The binder covered a surface of a thioesterase domain-containing protein from Trypanosomatidae that ran from an exposed strand near the target's N-terminus across the neighboring loops and helices. It offered free backbone groups, hydrophobic side chains and charges of both signs. All structures and outcomes described here were computed, and they remain plausible predictions that no experiment has checked.

The target sequence was: MKGTRFLLNSVIVEQATAAAHQIMDHPRNYSAALLSTVLFSPERIQERPEGTLVFPWAAKRGSHNSVKSVHGGALSSLADAFTKIHVRAHLPQTCVESVSLEISFLSAVFEDKKCNCVTRLMRQEGAIVFTDFSFEDENSGEVYARGTHILTASPRIGS

The starting design, an 83-residue minibinder, was: SEKEKVLKLVEELFKRHPELLSKGLPNPKVPPSYETPDVKALEMVLRNGIFYFKAAVKDDNGKERIYFGVIEPDGEAFVRFIN

Modelled complex:
Amino acid sequence: MKGTRFLLNSVIVEQATAAAHQIMDHPRNYSAALLSTVLFSPERIQERPEGTLVFPWAAKRGSHNSVKSVHGGALSSLADAFTKIHVRAHLPQTCVESVSLEISFLSAVFEDKKCNCVTRLMRQEGAIVFTDFSFEDENSGEVYARGTHILTASPRIGS
Amino acid sequence: SEKEKVLKLVEELFKRHPELLSKGLPNPKVPPSYETPDVKALEMVLRNGIFYFKAAVKDDNGKERIYFGVIEPDGEAFVRFIN
């Protein structure tokens, strides 16, 4: 065993962890399928000051048809999933849907690199929620990609 | 301390159940067979290559707190108490 870290707990971290598990345990969800293909543990979700959440993750090493970098579509899909988890942590009784996602790819993310997706809930105007995100190297802090994600949070979905 | 008791629990569980680190296993729950006066394993599950555990741990005053933690494939563990 390499070592043990004791993480701070908070209400928002507990809510984000629960939201992540709900998504990952629901097999019909595209985000669940995506999150099962990376090394991501909801229990590692952390909070930073200013309402910031950190989602540690890593791509698994495998066959790629390119230069062993993570595909930009995968990063876009992870940003969608993590910002939705962040919004659901604050608004658990809502249906959260994507309206607009913009992402800039600044440098390549290689397989087996430990990465953080850092998300912020910028503001909410009625049902519209504004977030941003940044993909960063866990060790160096190098920003691989960043963008914004605008979502809706509707009070309830009939099942 | 509670933290030292949690660290010992994690070491003993993996010492007793090394099969929980094997890739490709179904998501088994560990039977509640590990218990000392101060520490009781409540649940252990391997899922998507990550090992999850929950435990009840008594502090020096006898007060019980619930800890939740994970161990990732590289052997690093992360633990927090449940409020």
């Amino acid at each position: 065993m390499k070592g043990t870290r004791f993480l701070l707990n908070s209400v928002i971290v507990e809510q984000a962890t629960a939201a992540a598990h709900q998504i990952m345990d629901h097999p019909r969800n595209y985000s669940a399928a995506l999150l099962s293909t990376v090394l991501f543990s909801p229990e590692r979700i952390q909070e930073r000051p200013e309402g910031t959440l950190v989602f540690p993750w890593a791509a698994k090493r495998g066959s790629h048809n390119s230069v062993k970098s993570v595909h930009g579509g995968a990063l876009s899909s992870l940003a969608d999933a993590f910002t939705k988890i962040h919004v659901r942590a604050h608004l658990p009784q809502t249906c959260v849907e994507s309206v607009s996602l913009e992402i800039s790819f600044l440098s390549a993310v290689f397989e087996d690199k430990k990465c953080n997706c850092v998300t912020r809930l910028m503001r909410q105007e009625g049902a519209i929620v504004f977030t941003d995100f940044s993909f960063e190297d866990e060790n160096s802090g190098e920003v691989y990609a960043r963008g914004t994600h605008i979502l809706t949070a509707s009070p309830r979905i009939g099942s | 301390s509670e933290k030292e008791k949690v660290l010992k629990l994690v070491e003993e569980l993996f010492k007793r159940h090394p099969e929980l680190l094997s890739k490709g296993l179904p998501n088994p729950k560990v039977p509640p067979s590990y218990e000392t006066p101060d520490v009781k394993a409540l649940e252990m599950v391997l899922r998507n290559g990550i090992f999850y555990f929950k435990a009840a741990v008594k502090d020096d005053n006898g007060k019980e707190r619930i800890y939740f933690g994970v161990i990732e494939p590289d052997g690093e563990a992360f633990v927090r108490f449940i409020n």

In the starting complex, the binder's sixth strand paired with the target, with Ala77 and Val79 making backbone hydrogen bonds to target Gly3, Arg5 and Leu7. The binder's first helix and its Tyr67 gathered around target Phe6, while binder Phe78 lay against target Arg5, Leu7 and Arg44. Salt bridges bordered this region. Each mutant was made from, and compared with, the best design up to that point, called the baseline.

The first mutant put leucine in place of Phe81, on the binder's sixth strand, and it ranked better. Both residues made a backbone hydrogen bond to target Asn9, so the local contact did not explain the gain. Elsewhere, binder Val70 shifted from target Glu43 to Arg44, binder Glu72 gained a salt bridge to target Lys114, and binder Arg47 lost its bridge to target Asp25. Leu81 became part of the baseline.

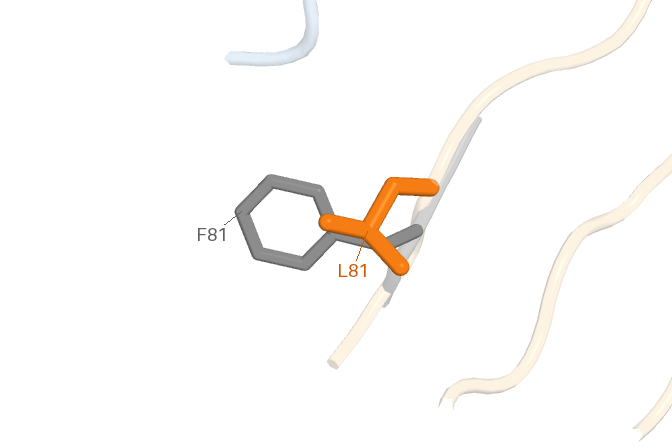
Leucine (orange) in place of binder Phe81 (gray), with no target residue near enough to draw in the blue used for the target in close-ups. The close-ups each come from a single predicted structure, whose polar contacts are dashed; the text follows the consensus of the predictions, so the two can differ.

Lysine in place of Pro18, in a binder loop, was predicted to be neutral. Neither residue kept up a contact with the target, and the changes elsewhere included some reshuffling around target Met1. The loop apparently did not depend on the rigidity of proline. The baseline stayed as it was.

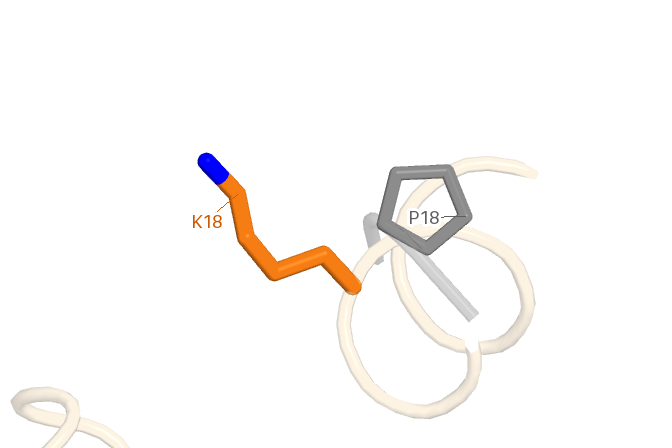
Lysine in place of Pro18, with the old binder laid onto the new pose and no target residue close enough to draw.

With lysine in place of Phe14, on the first helix, the design came out ahead in the prediction. Phenylalanine had rested on target Met1, whereas lysine only grazed target Lys2 and Gly3, and binder Glu11 and Leu21 also let go of Met1. Meanwhile, binder Arg47 regained its bridge to target Asp25, and binder Asn48 and Ile50 settled against target Ser36 and Ser41, respectively. Releasing the tip of the target chain may have let the binder sit better elsewhere. Lys14 was carried forward.

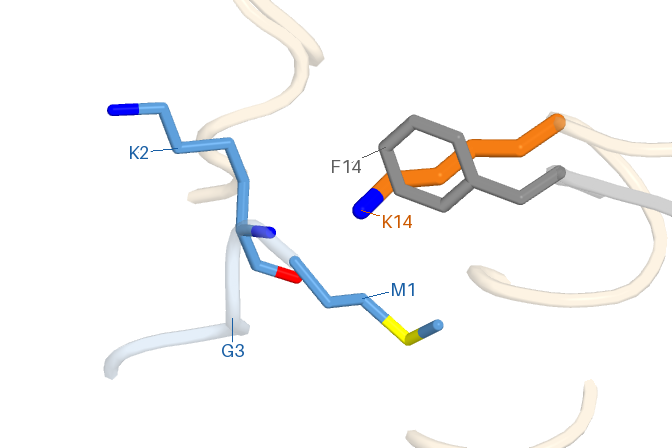
Lysine in place of Phe14, shown with target Met1, Lys2 and Gly3.

Asparagine in place of Val70, on the fifth strand, was disfavored by the calculation. Valine had packed against target Glu43, and asparagine traded that contact for a hydrogen bond to target Ser41. An amide must shed water to enter an interface, and the new bond probably did not repay both that cost and the lost packing. Valine was retained.

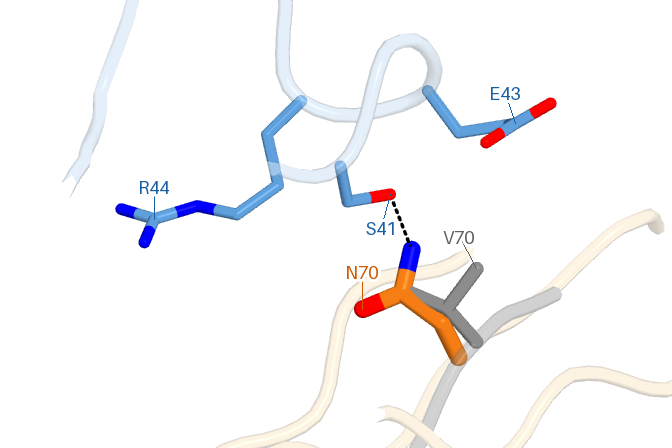
Asparagine in place of Val70, near target Ser41, Glu43 and Arg44.

A mutant with arginine in place of Glu76, on the sixth strand, ranked far worse. Glutamate had lain against target Lys2, but the mutant could not be placed on the target with confidence. With target Lys2, Arg44 and Lys114 in the vicinity, repulsion of the long, positive side chain was a plausible cause. The swap was dropped.

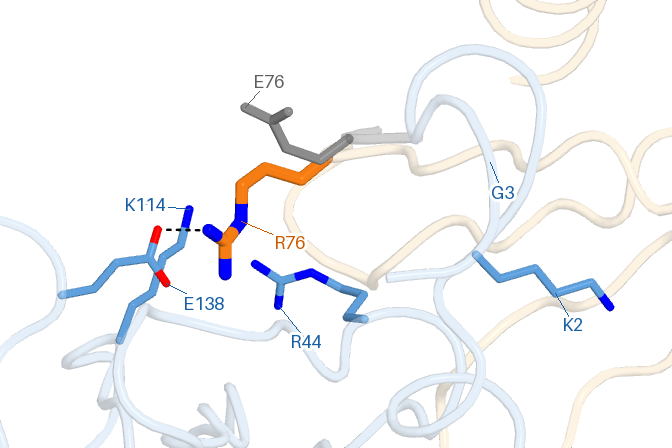
Arginine in place of Glu76, shown with target Lys2, Gly3, Arg44, Lys114 and Glu138.

Tyrosine in place of Phe78, on the same strand, left the ranking about where it was. The new ring packed against target Arg5, Leu7 and Arg44 just as the old one had, although binder Glu72 lost a hydrogen bond to target Ser41. The site seemed to have room for a hydroxyl without rewarding it, and the baseline kept phenylalanine.

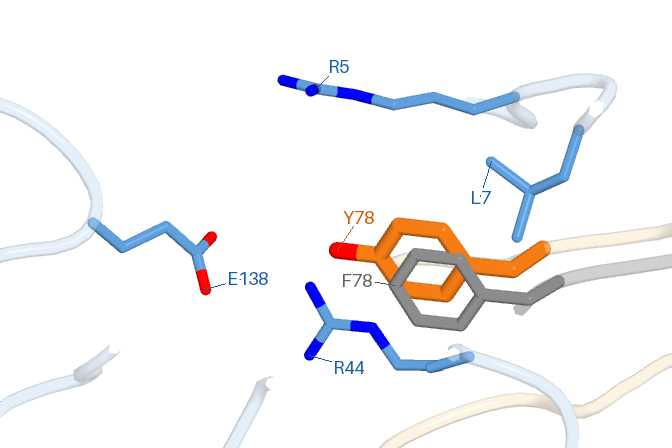
Tyrosine in place of Phe78, among target Arg5, Leu7, Arg44 and Glu138.

Serine in place of Val10, on the first helix, was predicted to be strongly deleterious. Valine had only brushed target Thr4, yet no reliable binding arrangement emerged for the mutant. So light a contact could hardly account for the result. Valine may instead have helped hold the helix against the binder's own sheet, a role for which a small polar residue is poorly suited. Val10 stayed.

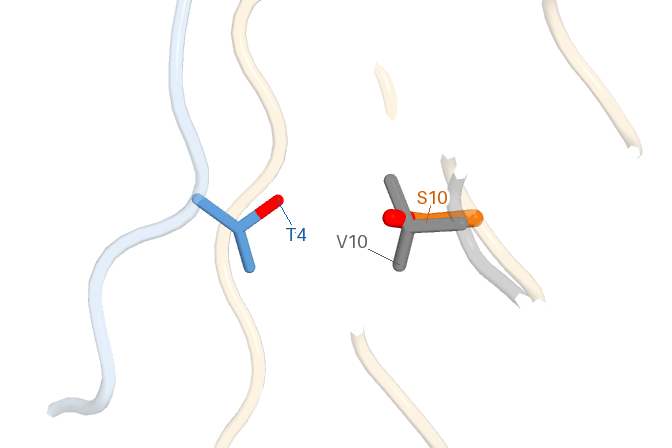
Serine in place of Val10 near target Thr4, with the mutant laid onto the earlier design's pose.

The mutant carrying glutamine in place of Phe78 came out far behind in the prediction. Its position on the target was uncertain, so no new contacts could be assigned. Phenylalanine had offered a broad, flat face to target Leu7 and the long side chains of target Arg5 and Arg44. Since tyrosine had been tolerated, the likely problem was exchanging an aromatic ring for a flexible polar side chain. The swap was discarded.

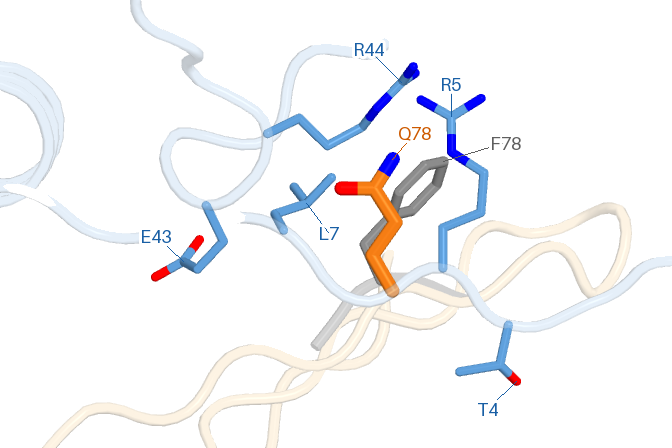
Glutamine in place of Phe78, laid onto the earlier design's pose, with target Thr4, Arg5, Leu7, Glu43 and Arg44.

Arginine in place of Phe68, on the fifth strand, was favored by the calculation. Phenylalanine had simply leaned on target Glu43. Arginine preserved that packing and added salt bridges to target Glu14 and Glu43. Its hydrocarbon stem could stand in for the ring while its charged tip complemented the acidic patch, which probably explained the gain. Binder Glu72 lost its hydrogen bond to target Ser41 along the way. Arg68 joined the baseline.

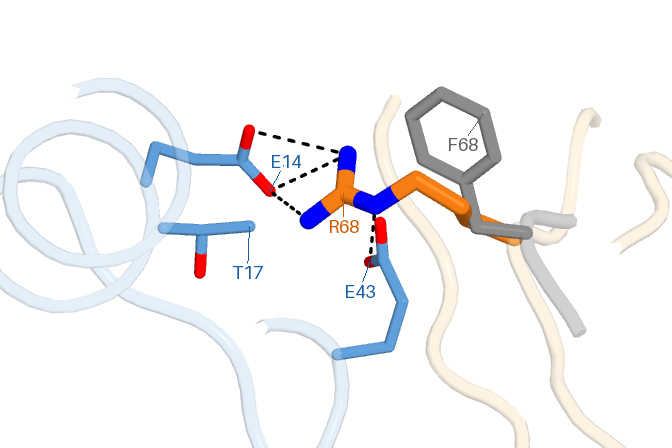
Arginine in place of Phe68, shown with target Glu14, Thr17 and Glu43.

Next door, leucine in place of Tyr67 ranked worse. Tyrosine had been part of the cluster around target Phe6, while leucine made no lasting contact with the target. Being hydrophobic was apparently not enough, perhaps because the shorter, branched side chain could not reach the target's ring. Tyrosine was kept.

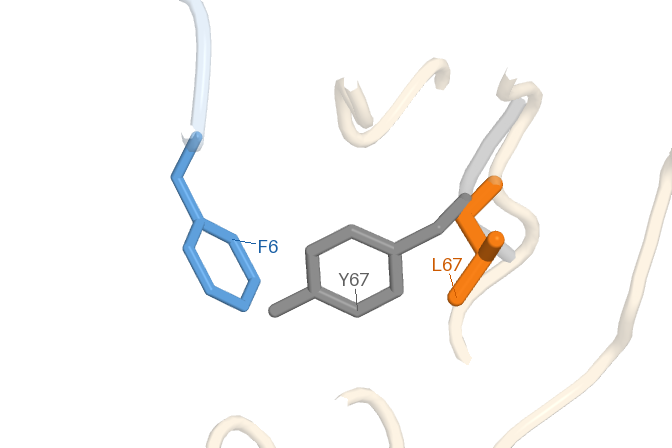
Leucine in place of Tyr67, shown with target Phe6.

Aspartate in place of Glu76 made little difference to the prediction. It maintained the packing against target Lys2 and added a hydrogen bond to the backbone of target Gly3 and a salt bridge to target Lys114. Polar contacts compete with water, which may be why these brought no clear benefit. The baseline was unchanged.

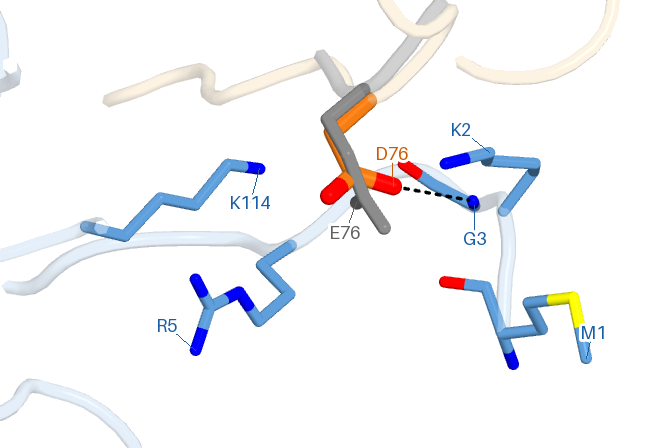
Aspartate in place of Glu76, near target Met1, Lys2, Gly3, Arg5 and Lys114.

With tyrosine in place of Val45, on the third strand, the mutant ranked level with the baseline. Valine had no persistent target contact, and even the larger ring only skimmed target His21. Binder Arg47 and Arg68 gained hydrogen bonds to that histidine, while Arg47 lost its bond to the backbone of target Met24. These rearrangements seemed to add little overall, and the swap was not adopted.

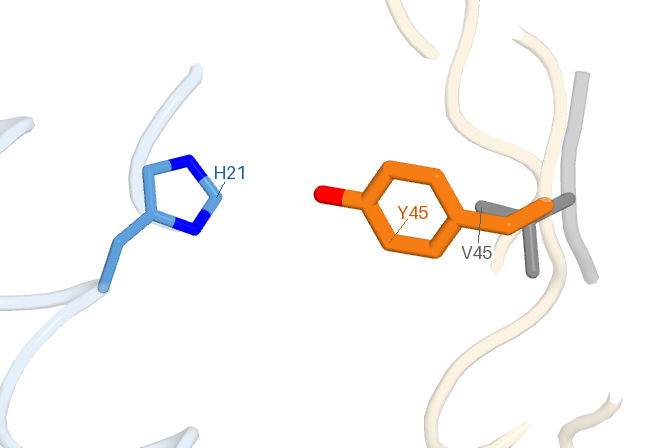
Tyrosine in place of Val45, shown with target His21.

Glutamine in place of Glu72, on the fifth strand, was neither favored nor disfavored. Packing against target Arg44 persisted, and the salt bridge to it became a hydrogen bond. Binder Glu76 also picked up a bridge to target Lys114. The charge at position 72 therefore looked dispensable, though glutamate remained in the baseline.

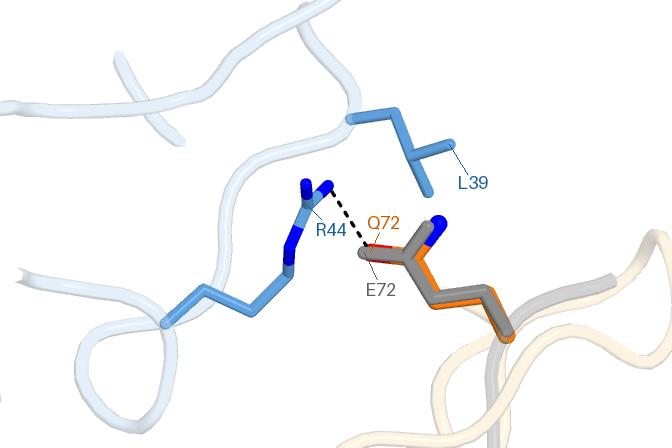
Glutamine in place of Glu72, near target Leu39 and Arg44.

On the first helix, histidine in place of Leu7 was predicted to be neutral. Leucine had touched both Thr4 and Phe6 of the target. Histidine stayed against Thr4 and hydrogen-bonded to it but lost Phe6, so a polar gain may have offset a hydrophobic loss. Leucine was retained.

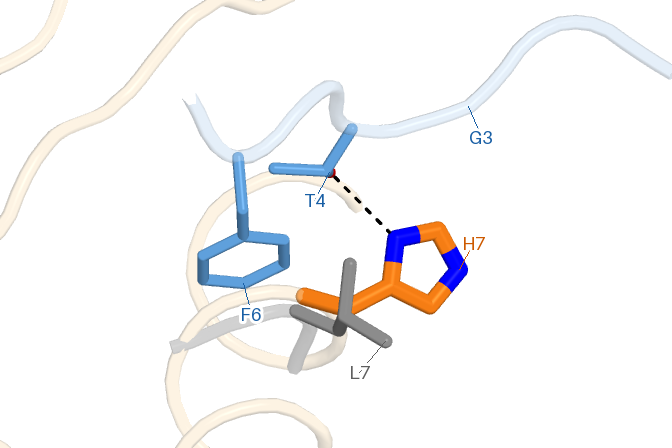
Histidine in place of Leu7, shown with target Gly3, Thr4 and Phe6.

Tyrosine in place of Val70 was heavily disfavored by the calculation. Where valine had fitted against target Glu43, the mutant yielded no dependable model of the complex. The large ring probably crowded the space near target Ser41, Glu43 and Arg44. Together with the asparagine result, this suggested a need for a side chain both compact and nonpolar, and Val70 stayed.

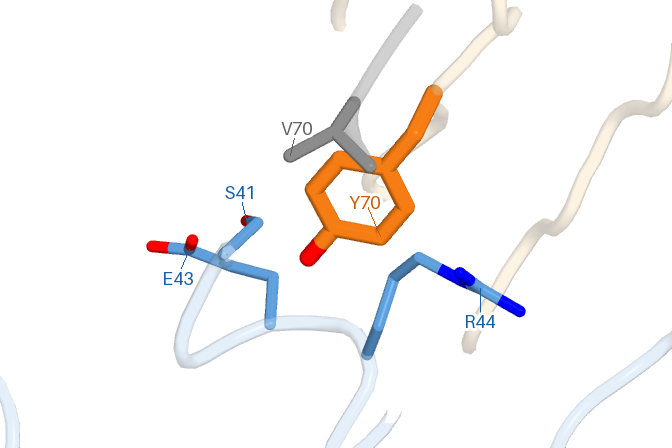
Tyrosine in place of Val70, shown with target Ser41, Glu43 and Arg44.

A mutant with leucine in place of Glu76 ranked about the same as the baseline. Leucine lay against target Lys2 as glutamate had, so a negative charge was apparently not required. This supported the inference that arginine had suffered from what it introduced, most likely positive charge, more than from the loss of the acid. The swap was not carried forward.

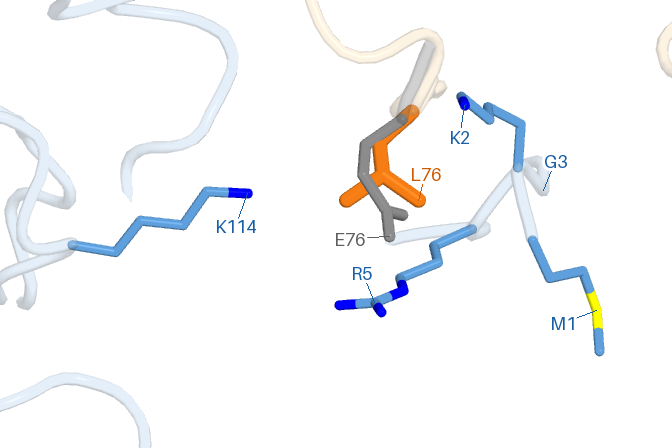
Leucine in place of Glu76, near target Met1, Lys2, Gly3, Arg5 and Lys114.

Alanine in place of Glu72 came out roughly even in the prediction. It gave up both the packing and the salt bridge with target Arg44, and binder Ile50 lost touch with target Leu39. As in the glutamine mutant, binder Glu76 gained a bridge to target Lys114. Either that compensated or the original contacts had contributed little. The baseline stood.

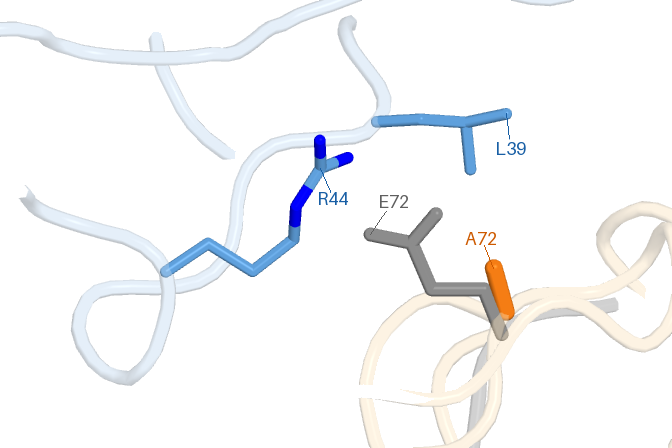
Alanine in place of Glu72, shown with target Leu39 and Arg44.

The best design overall combined leucine in place of Phe81, lysine in place of Phe14 and arginine in place of Phe68. It ranked far better than the start, and its interface was predicted with confidence.

Its sequence was: SEKEKVLKLVEELKKRHPELLSKGLPNPKVPPSYETPDVKALEMVLRNGIFYFKAAVKDDNGKERIYRGVIEPDGEAFVRLIN

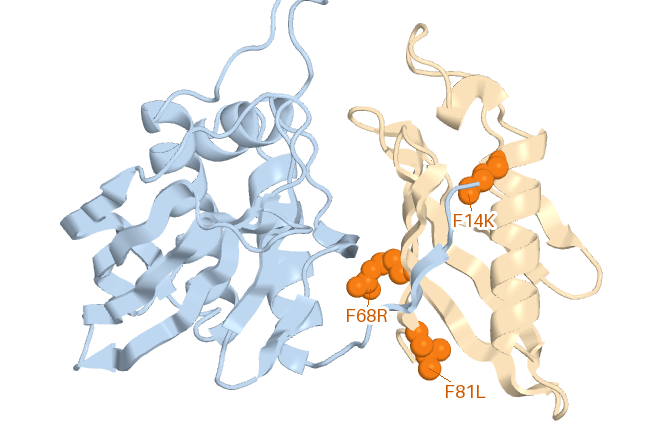
The whole final complex, with the target in pale blue, the binder in pale orange and the side chains that differ from the start as orange spheres.

The predictions favored a binder built around strand pairing, with Ala77 and Val79 bonded to the backbone of target Gly3, Arg5 and Leu7. Binder Arg80 reached the backbone of target Leu8, Glu43 and Ile45, and binder Arg47, Asn48 and Ile50 extended the footprint toward target Asp25, Ser36 and Leu39. None of these positions was varied, so their importance rested on modelled contacts alone.

Among the binder positions tested, the calculation preferred an aromatic ring at 78 against target Arg5, Leu7 and Arg44, and tyrosine over leucine at 67 against target Phe6. It favored compact, nonpolar valine at 70 beside target Glu43 and at 10 in the helix, along with arginine at 68 facing target Glu14 and Glu43. Lysine at 14 and leucine at 81 both outranked phenylalanine, for less evident reasons. Binder positions 7, 18, 45 and 72 tolerated the swaps tried, and position 76 accepted either acid or leucine, so extra polar contacts did not by themselves lift a design. The changes to avoid, according to the predictions, were removing the ring at 67 or 78, putting a polar or bulky residue at 70, placing a small polar residue at 10, and bringing arginine at 76 into the target's basic patch.